# Substitutions in a minibinder against an Alteromonadaceae porin

The target was a porin family protein from Alteromonadaceae, or possibly one domain of it.

Target sequence: MKKLLVISSLLISAVATAQNSPLSYDYVQAGIVQTDFADIPPFDARGFELKASKELGYGFFGEATYFDTSDDKNGLDFDADKWEVAVGYIHRFSSKTVFDYQVGYGDIELGLSNGEESVSTGTNYYMAEANVRHSLNANWELFAGLEWQFWDEGSDQKAYNLGAQYHWDAISVGAEYTKFSDSQVFGLFARYQF

Starting design, a 79-residue minibinder: SAEQLFELLDAMKARLDRRRARRAAGLPDDDDDDAADAIAALLGGGDDGYNFNFAFFDPNADSPSDLLIKKLEELRRAQ

This is the structural model for those sequences.
């Protein structure tokens, strides 16, 4: 019967949790997002975000993110997309609280079209990020972070994020708010920890 | 034609100029951030002159709209 394998996996996970916090960095994540750009009216760009994270050993982890949004208003098509990869370090302050620090590289692209004319532009960037994750209890996690992006074209960007997620076994669902100087991103996501 | 794109360009520049002028005067942004205002209020901000978003963000930072504005201006010059 497969119940013994499930029980053994849970026991192995409990032992691995003693070596690795229950605040795991081994996961895949997908969500829906809306980006509001204060200075690009009238668009509310909507789309999706994919994220994957993998513990690399010795407290390090790697992360990859892909983000793709668009809107179509008043005969105009707007799109914004981003990819980003990062490596980071996990500082496990306690069994309920972890901090992480990341450095990474990404690309953001913006496009605008009216069906006859189109423009696109974008920049690569390096980034640094610091996050905190805190387990309120067995199910609820709160998280927040600060990010700095050093753009190859244009000025550097700062952002903060905060949110919460509800864990039940390997699955969690959550919401996140991210604020840049003149834009904001609302997200709802589901995460699977492997 | 590109007229719709150039109308948007002008609207974007006007919004950016207003935002930049308010920031230069020490005023918080006023035009789109109900969630950000709620978070700033939670952190002790309000009408007493403190706003976390104003304190955190660089008032002179460019935005993604600056990249797009530059590209649209290039298009306008080529027309």
């Amino acid at each position: 019967m497969k119940k013994l394998l499930v029980i053994s996996s849970l026991l192995i996970s409990a032992v691995a949790t003693a070596q690795n916090s229950p605040l795991s960095y081994d996961y895949v994540q997908a969500g829906i997002v809306q980006t509001d750009f204060a200075d690009i009216p009238p668009f509310d760009a909507r789309g999706f975000e994919l994220k994957a994270s993998k513990e690399l050993g010795y407290g390090f982890f790697g992360e990859a993110t892909y983000f793709d949004t668009s809107d179509d208003k008043n005969g105009l098509d707007f799109d914004a997309d981003k990819w980003e990869v990062a490596v980071g370090y996990i500082h496990r302050f306690s069994s309920k609280t972890v901090f992480d620090y990341q450095v990474g590289y990404g690309d953001i692209e913006l496009g605008l079209s009216n069906g006859e004319e189109s423009v696109s532009t974008g920049t690569n960037y390096y980034m640094a990020e610091a996050n905190v994750r805190h387990s309120l209890n067995a199910n609820w996690e709160l998280f927040a972070g600060l990010e700095w992006q050093f753009w190859d074209e244009g000025s550097d960007q700062k952002a903060y994020n905060l949110g919460a997620q509800y864990h039940w076994d390997a699955i969690s669902v959550g919401a996140e708010y991210t604020k840049f100087s003149d834009s904001q991103v609302f997200g709802l996501f589901a995460r699977y920890q492997f | 034609s590109a007229e719709q794109l150039f109308e948007l360009l002008d609207a974007m520049k006007a919004r950016l100029d207003r935002r930049r002028a308010r920031r230069a005067a020490g005023l918080p942004d006023d035009d789109d951030d109900d969630a950000a205002d709620a978070i700033a209020a939670l952190l002790g901000g309000g009408d007493d002159g403190y706003n976390f978003n104003f304190a955190f963000f660089d008032p002179n930072a460019d935005s993604p709209s600056d990249l797009l504005i530059k590209k649209l201006e290039e298009l306008r010059r080529a027309q």

The site spanned several target strands and their connecting loops. It offered hydrophobic side chains such as I40, L76, L112 and Y160, along with the acidic loop residues D39 and D182. All structures and effects described here came from computation, and none was measured in an experiment.

## 1. D32F

D32F left predicted affinity essentially unchanged. The binder's loop aspartate had no stable contact, whereas phenylalanine lay against target D36 to A38, K179 and D182 to Q184. The contacts did not explain why this brought no gain, and the starting design remained the running best.

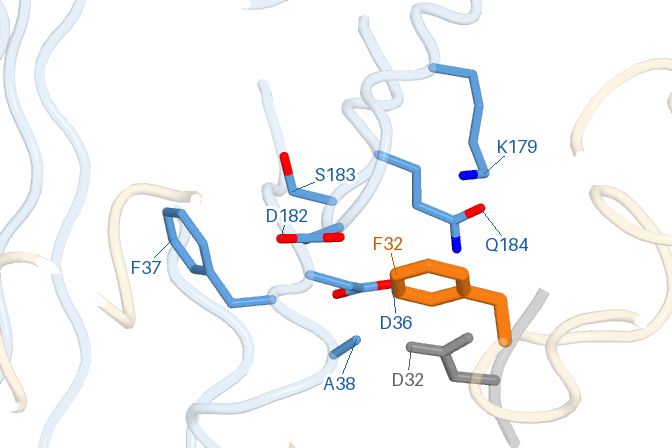
Binder D32F with target F37, K179 and D182; close-ups show the old side chain in gray, the new in orange and target residues in blue. Each close-up shows one of several predicted models, with close polar atoms joined by dashes; the text goes by what most predictions agree on, which may be fewer bonds.

## 2. F57V, S65E and L72H

This mutant scored far below the running best. Binder F57 had rested on target K158, Y160 and K179 to S181, while in helix 4, S65 met target D39 and I40, and L72 met L112 and V119. The mutant could not be placed reliably, so the loss could not be traced to one substitution.

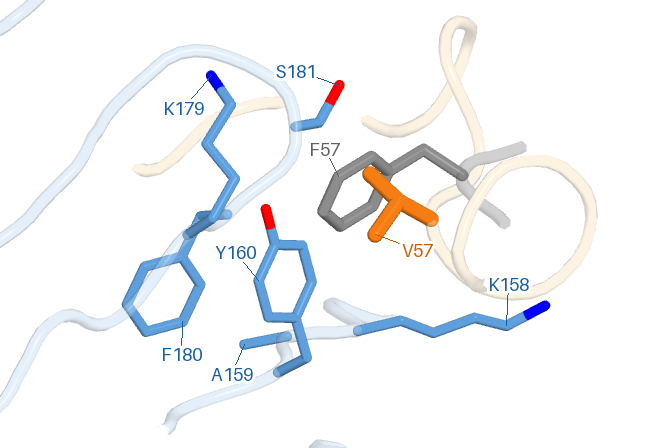
Binder F57V with target K158, Y160 and F180.

## 3. D58E

With D58E, the score stayed about level. The binder's loop aspartate only grazed target S181, and the longer glutamate reached K158 to form a salt bridge. Binder I39 meanwhile lost target Y160 and L162, perhaps offsetting the gain. The substitution was not kept.

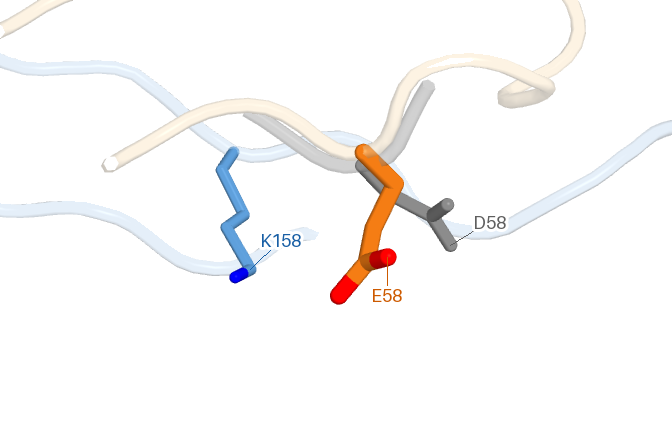
Binder D58E with target K158.

## 4. L8I, R15E and A35Y

Predicted affinity hardly moved for this combination, which was set aside. In binder helix 1, I8 kept target L76 and L112 but lost P41. E15 retained P41, giving up arginine's contact with target D39 and its hydrogen bond to the A38 backbone. In helix 2, Y35 met the same target residues as alanine, Y177 and F186.

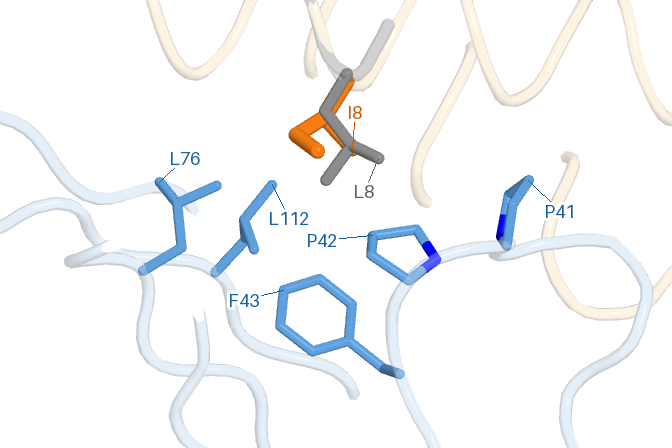
Binder L8I with target P41, L76 and L112.

## 5. L8F, R23E and Q79R

Together these substitutions decreased predicted affinity. Binder F8 traded target P41 for I40 and F43, and the terminal R79 gained a salt bridge to target E117. E23, however, lost arginine's hydrogen bonds to target S181. Placing an acid near that acidic loop may have hurt, but its effect was not isolated.

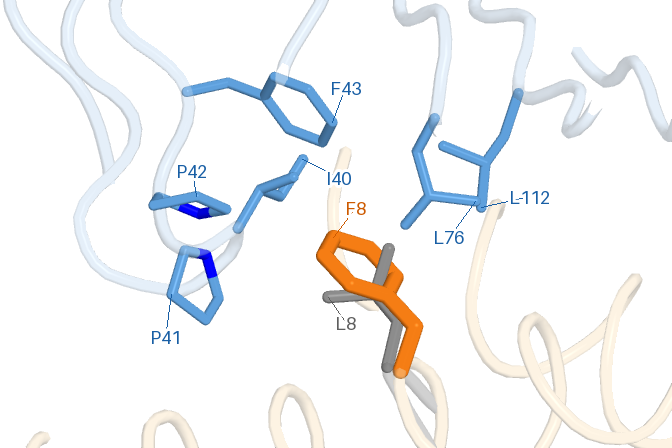
Binder L8F with target I40, F43, L76 and L112.

## 6. R15Y

R15Y scored on a par with the running best and was not retained. Tyrosine lay against target A38 and D39 and hydrogen-bonded to D182, replacing arginine's bond to the A38 backbone. Binder R19 lost its salt bridge to D39. Position 15 apparently did not require a positive charge.

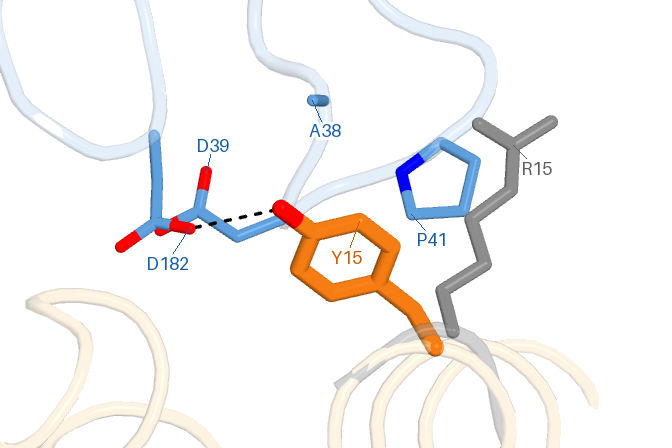
Binder R15Y with target A38, D39 and D182.

## 7. D62I

Predicted affinity increased with D62I, which became the running best. In the loop before binder helix 4, isoleucine gave up aspartate's side-chain hydrogen bond to the target S155 backbone and settled against G154. The binder's main-chain bonds to S155 and Q157 survived. Removing a negative charge near target E153 and D156 may have helped, as may the nonpolar packing.

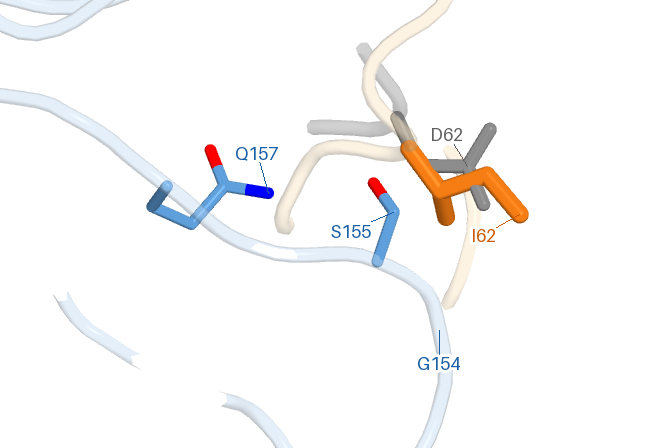
Binder D62I with target G154, S155 and Q157.

## 8. F57L, S65P and L72K

The score fell far below that of the D62I design, and no dependable binding mode emerged. The substitutions removed the binder's ring beside target Y160, put proline into helix 4 beside target I40, and introduced a charge facing target L112 and V119. Any of these could have contributed.

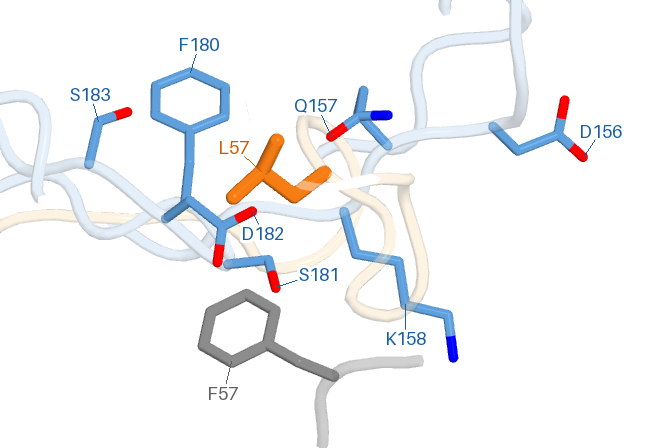
Binder F57L, overlaid on the earlier design's pose, with target K158, F180 and S181.

## 9. M12L, A35D and F56Y

A large decrease in predicted affinity followed these substitutions. Binder M12 had contacted target I40, A35 had touched F186, and F56 in helix 3 had sat among L146 and K158 to Y160. An added carboxylate or hydroxyl might suit such largely nonpolar surroundings poorly, but the mutant's placement was too uncertain to tell.

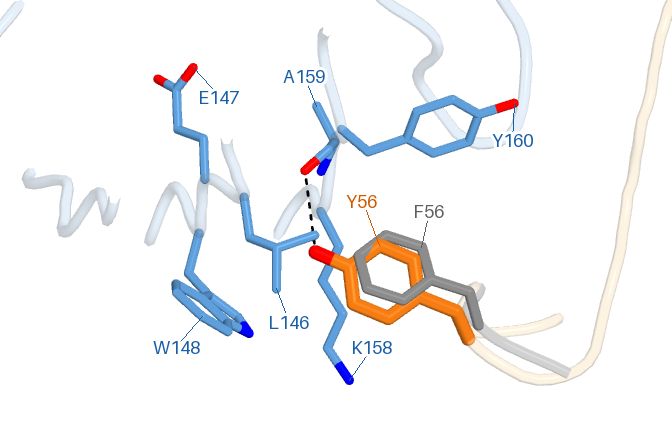
Binder F56Y with target L146, K158 and Y160.

## 10. L68F

L68F scored below the running best. Leucine in binder helix 4 had contacted target I40, L112 and T121. Phenylalanine lost I40 but also reached F78, L110, G111 and V119, while binder L5 lost target N114. The wider contact did not account for the decrease, though the ring may have been too bulky.

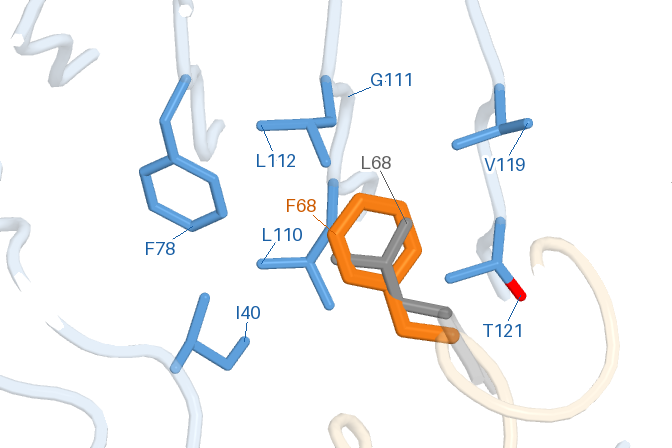
Binder L68F with target I40, F78, L110 and L112.

## 11. M12R

M12R sharply decreased predicted affinity. Methionine in binder helix 1 had packed against target I40, whereas arginine merely brushed D39, forming no salt bridge. Binder L8 and L16 also lost target P41 and D39, respectively. The charged side chain probably removed a hydrophobic support for this helix.

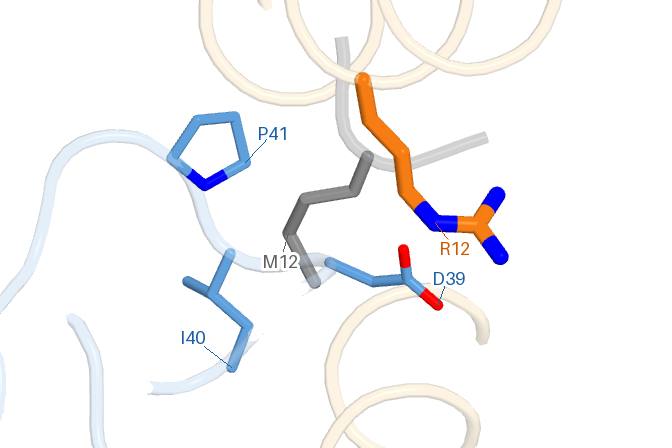
Binder M12R with target D39, I40 and P41.

## 12. L8Y, S65N and L68N

This mutant came in far below the running best, with no trustworthy model of the complex. Binder L8 and L68 had both contacted target L112, and S65 and L68 had shared I40. Making both leucines more polar may have disrupted this patch, although the individual effects were unresolved.

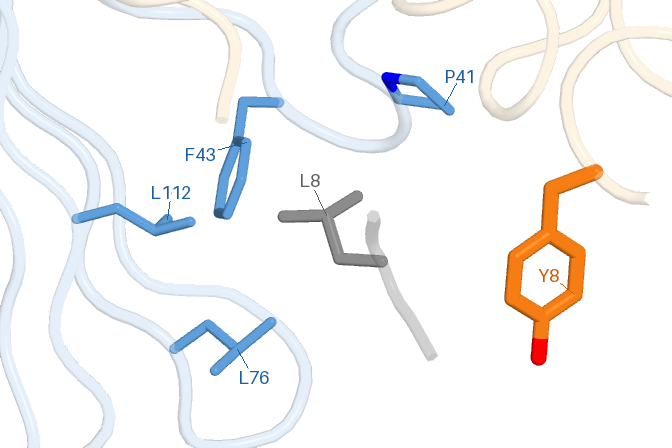
Binder L8Y, overlaid on the earlier design's pose, with target P41, L76 and L112.

## 13. R15A, R23Y and A61G

Predicted affinity decreased for this set. Binder A15 scarcely reached target A38 and D39, and Y23 lost arginine's hydrogen bonds to S181 and salt bridge to D182. Loop position 61 made little contact either way. Both mutants that replaced R23 scored lower, suggesting that it mattered, but neither changed it alone.

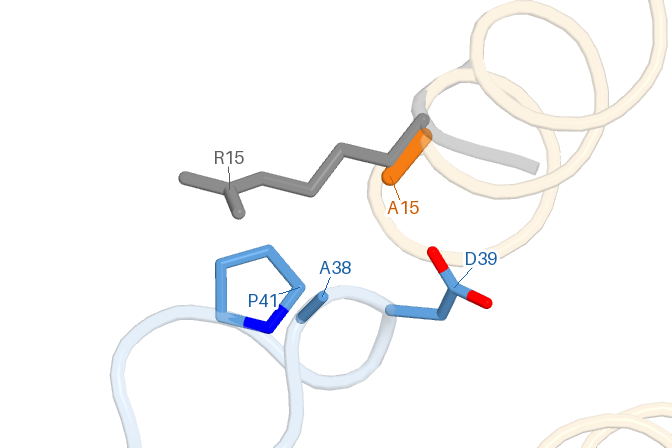
Binder R15A with target A38, D39 and P41.

## 14. S65K

With S65K, the design scored below the running best. Serine had touched only target I40, while lysine added F37 and salt bridges to D39 and D182. However, binder R15, L43 and P64 lost target D39, Y160 and F37, respectively. The long side chain may have gained its contacts at the expense of others.

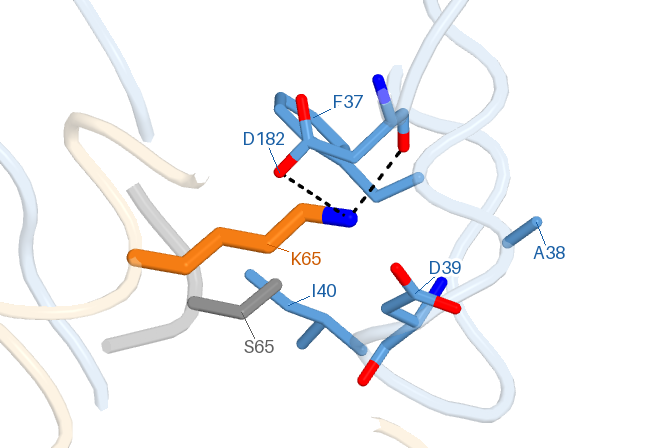
Binder S65K with target F37, D39, I40 and D182.

## 15. F57L

On its own, F57L decreased predicted affinity. Leucine in this binder loop kept target Y160 and K179 to S181 but lost K158, and neighbouring binder F56 lost its backbone hydrogen bond to K158. The full ring probably helped seat this segment, consistent with both earlier mutants that replaced it.

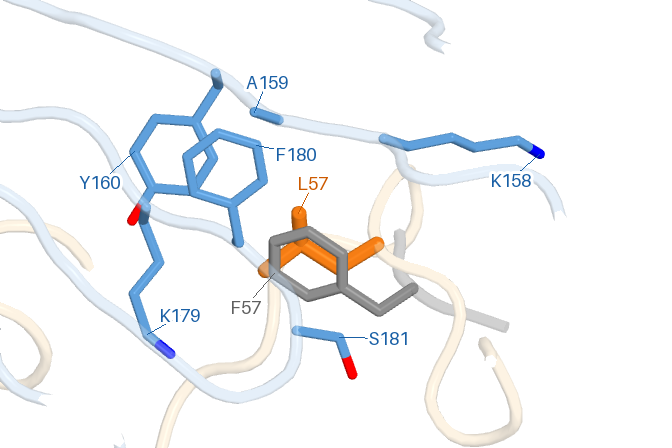
Binder F57L with target K158, Y160 and F180.

## 16. L8Q, L16S and A35I

This combination increased predicted affinity and became the running best. Binder Q8 kept leucine's contacts with target L76 and L112 and added a hydrogen bond to the P41 backbone. S16 largely withdrew from target D39, and I35 lost alanine's contact with F186. Glutamine plausibly suited this boundary between nonpolar side chains and exposed backbone, but no mutant isolated its contribution.

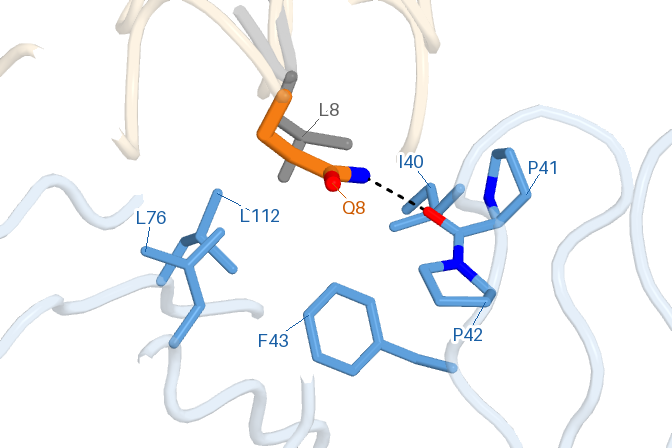
Binder L8Q with target P41, L76 and L112.

## The final design and the target's preferences

The best design overall carried L8Q, L16S, A35I and D62I. It scored far above the start, and its interface was predicted with confidence.

Final sequence: SAEQLFEQLDAMKARSDRRRARRAAGLPDDDDDDIADAIAALLGGGDDGYNFNFAFFDPNAISPSDLLIKKLEELRRAQ

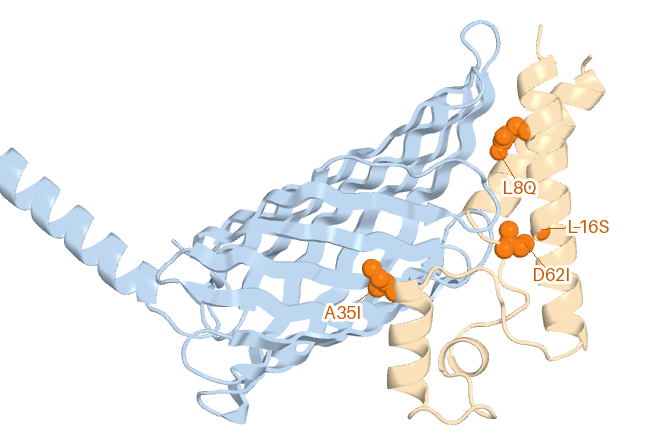
The final complex, with the target in pale blue, the binder in pale orange and side chains differing from the start as orange spheres.

The predictions favored a binder that covered two largely hydrophobic patches. On the first, around target I40, L112 and T121, binder M12 was preferred to arginine and L68 to phenylalanine. On the second, around target K158 and Y160, F57 was preferred to leucine. Binder F56 and L72 also lay on these patches, but were changed only in combinations.

Elsewhere, the models favored nonpolar isoleucine over aspartate at binder position 62, and small serine over lysine at 65. With less certainty, they supported glutamine at 8 and arginine at 23, beside target S181 and D182. Positions 15, 32 and 58 tolerated change without benefit.

The predictions argued against charge at binder position 12, extra bulk at 65 or 68, and loss of the ring at 57. They also cautioned against pursuing salt bridges or wider contact when existing packing was lost in exchange.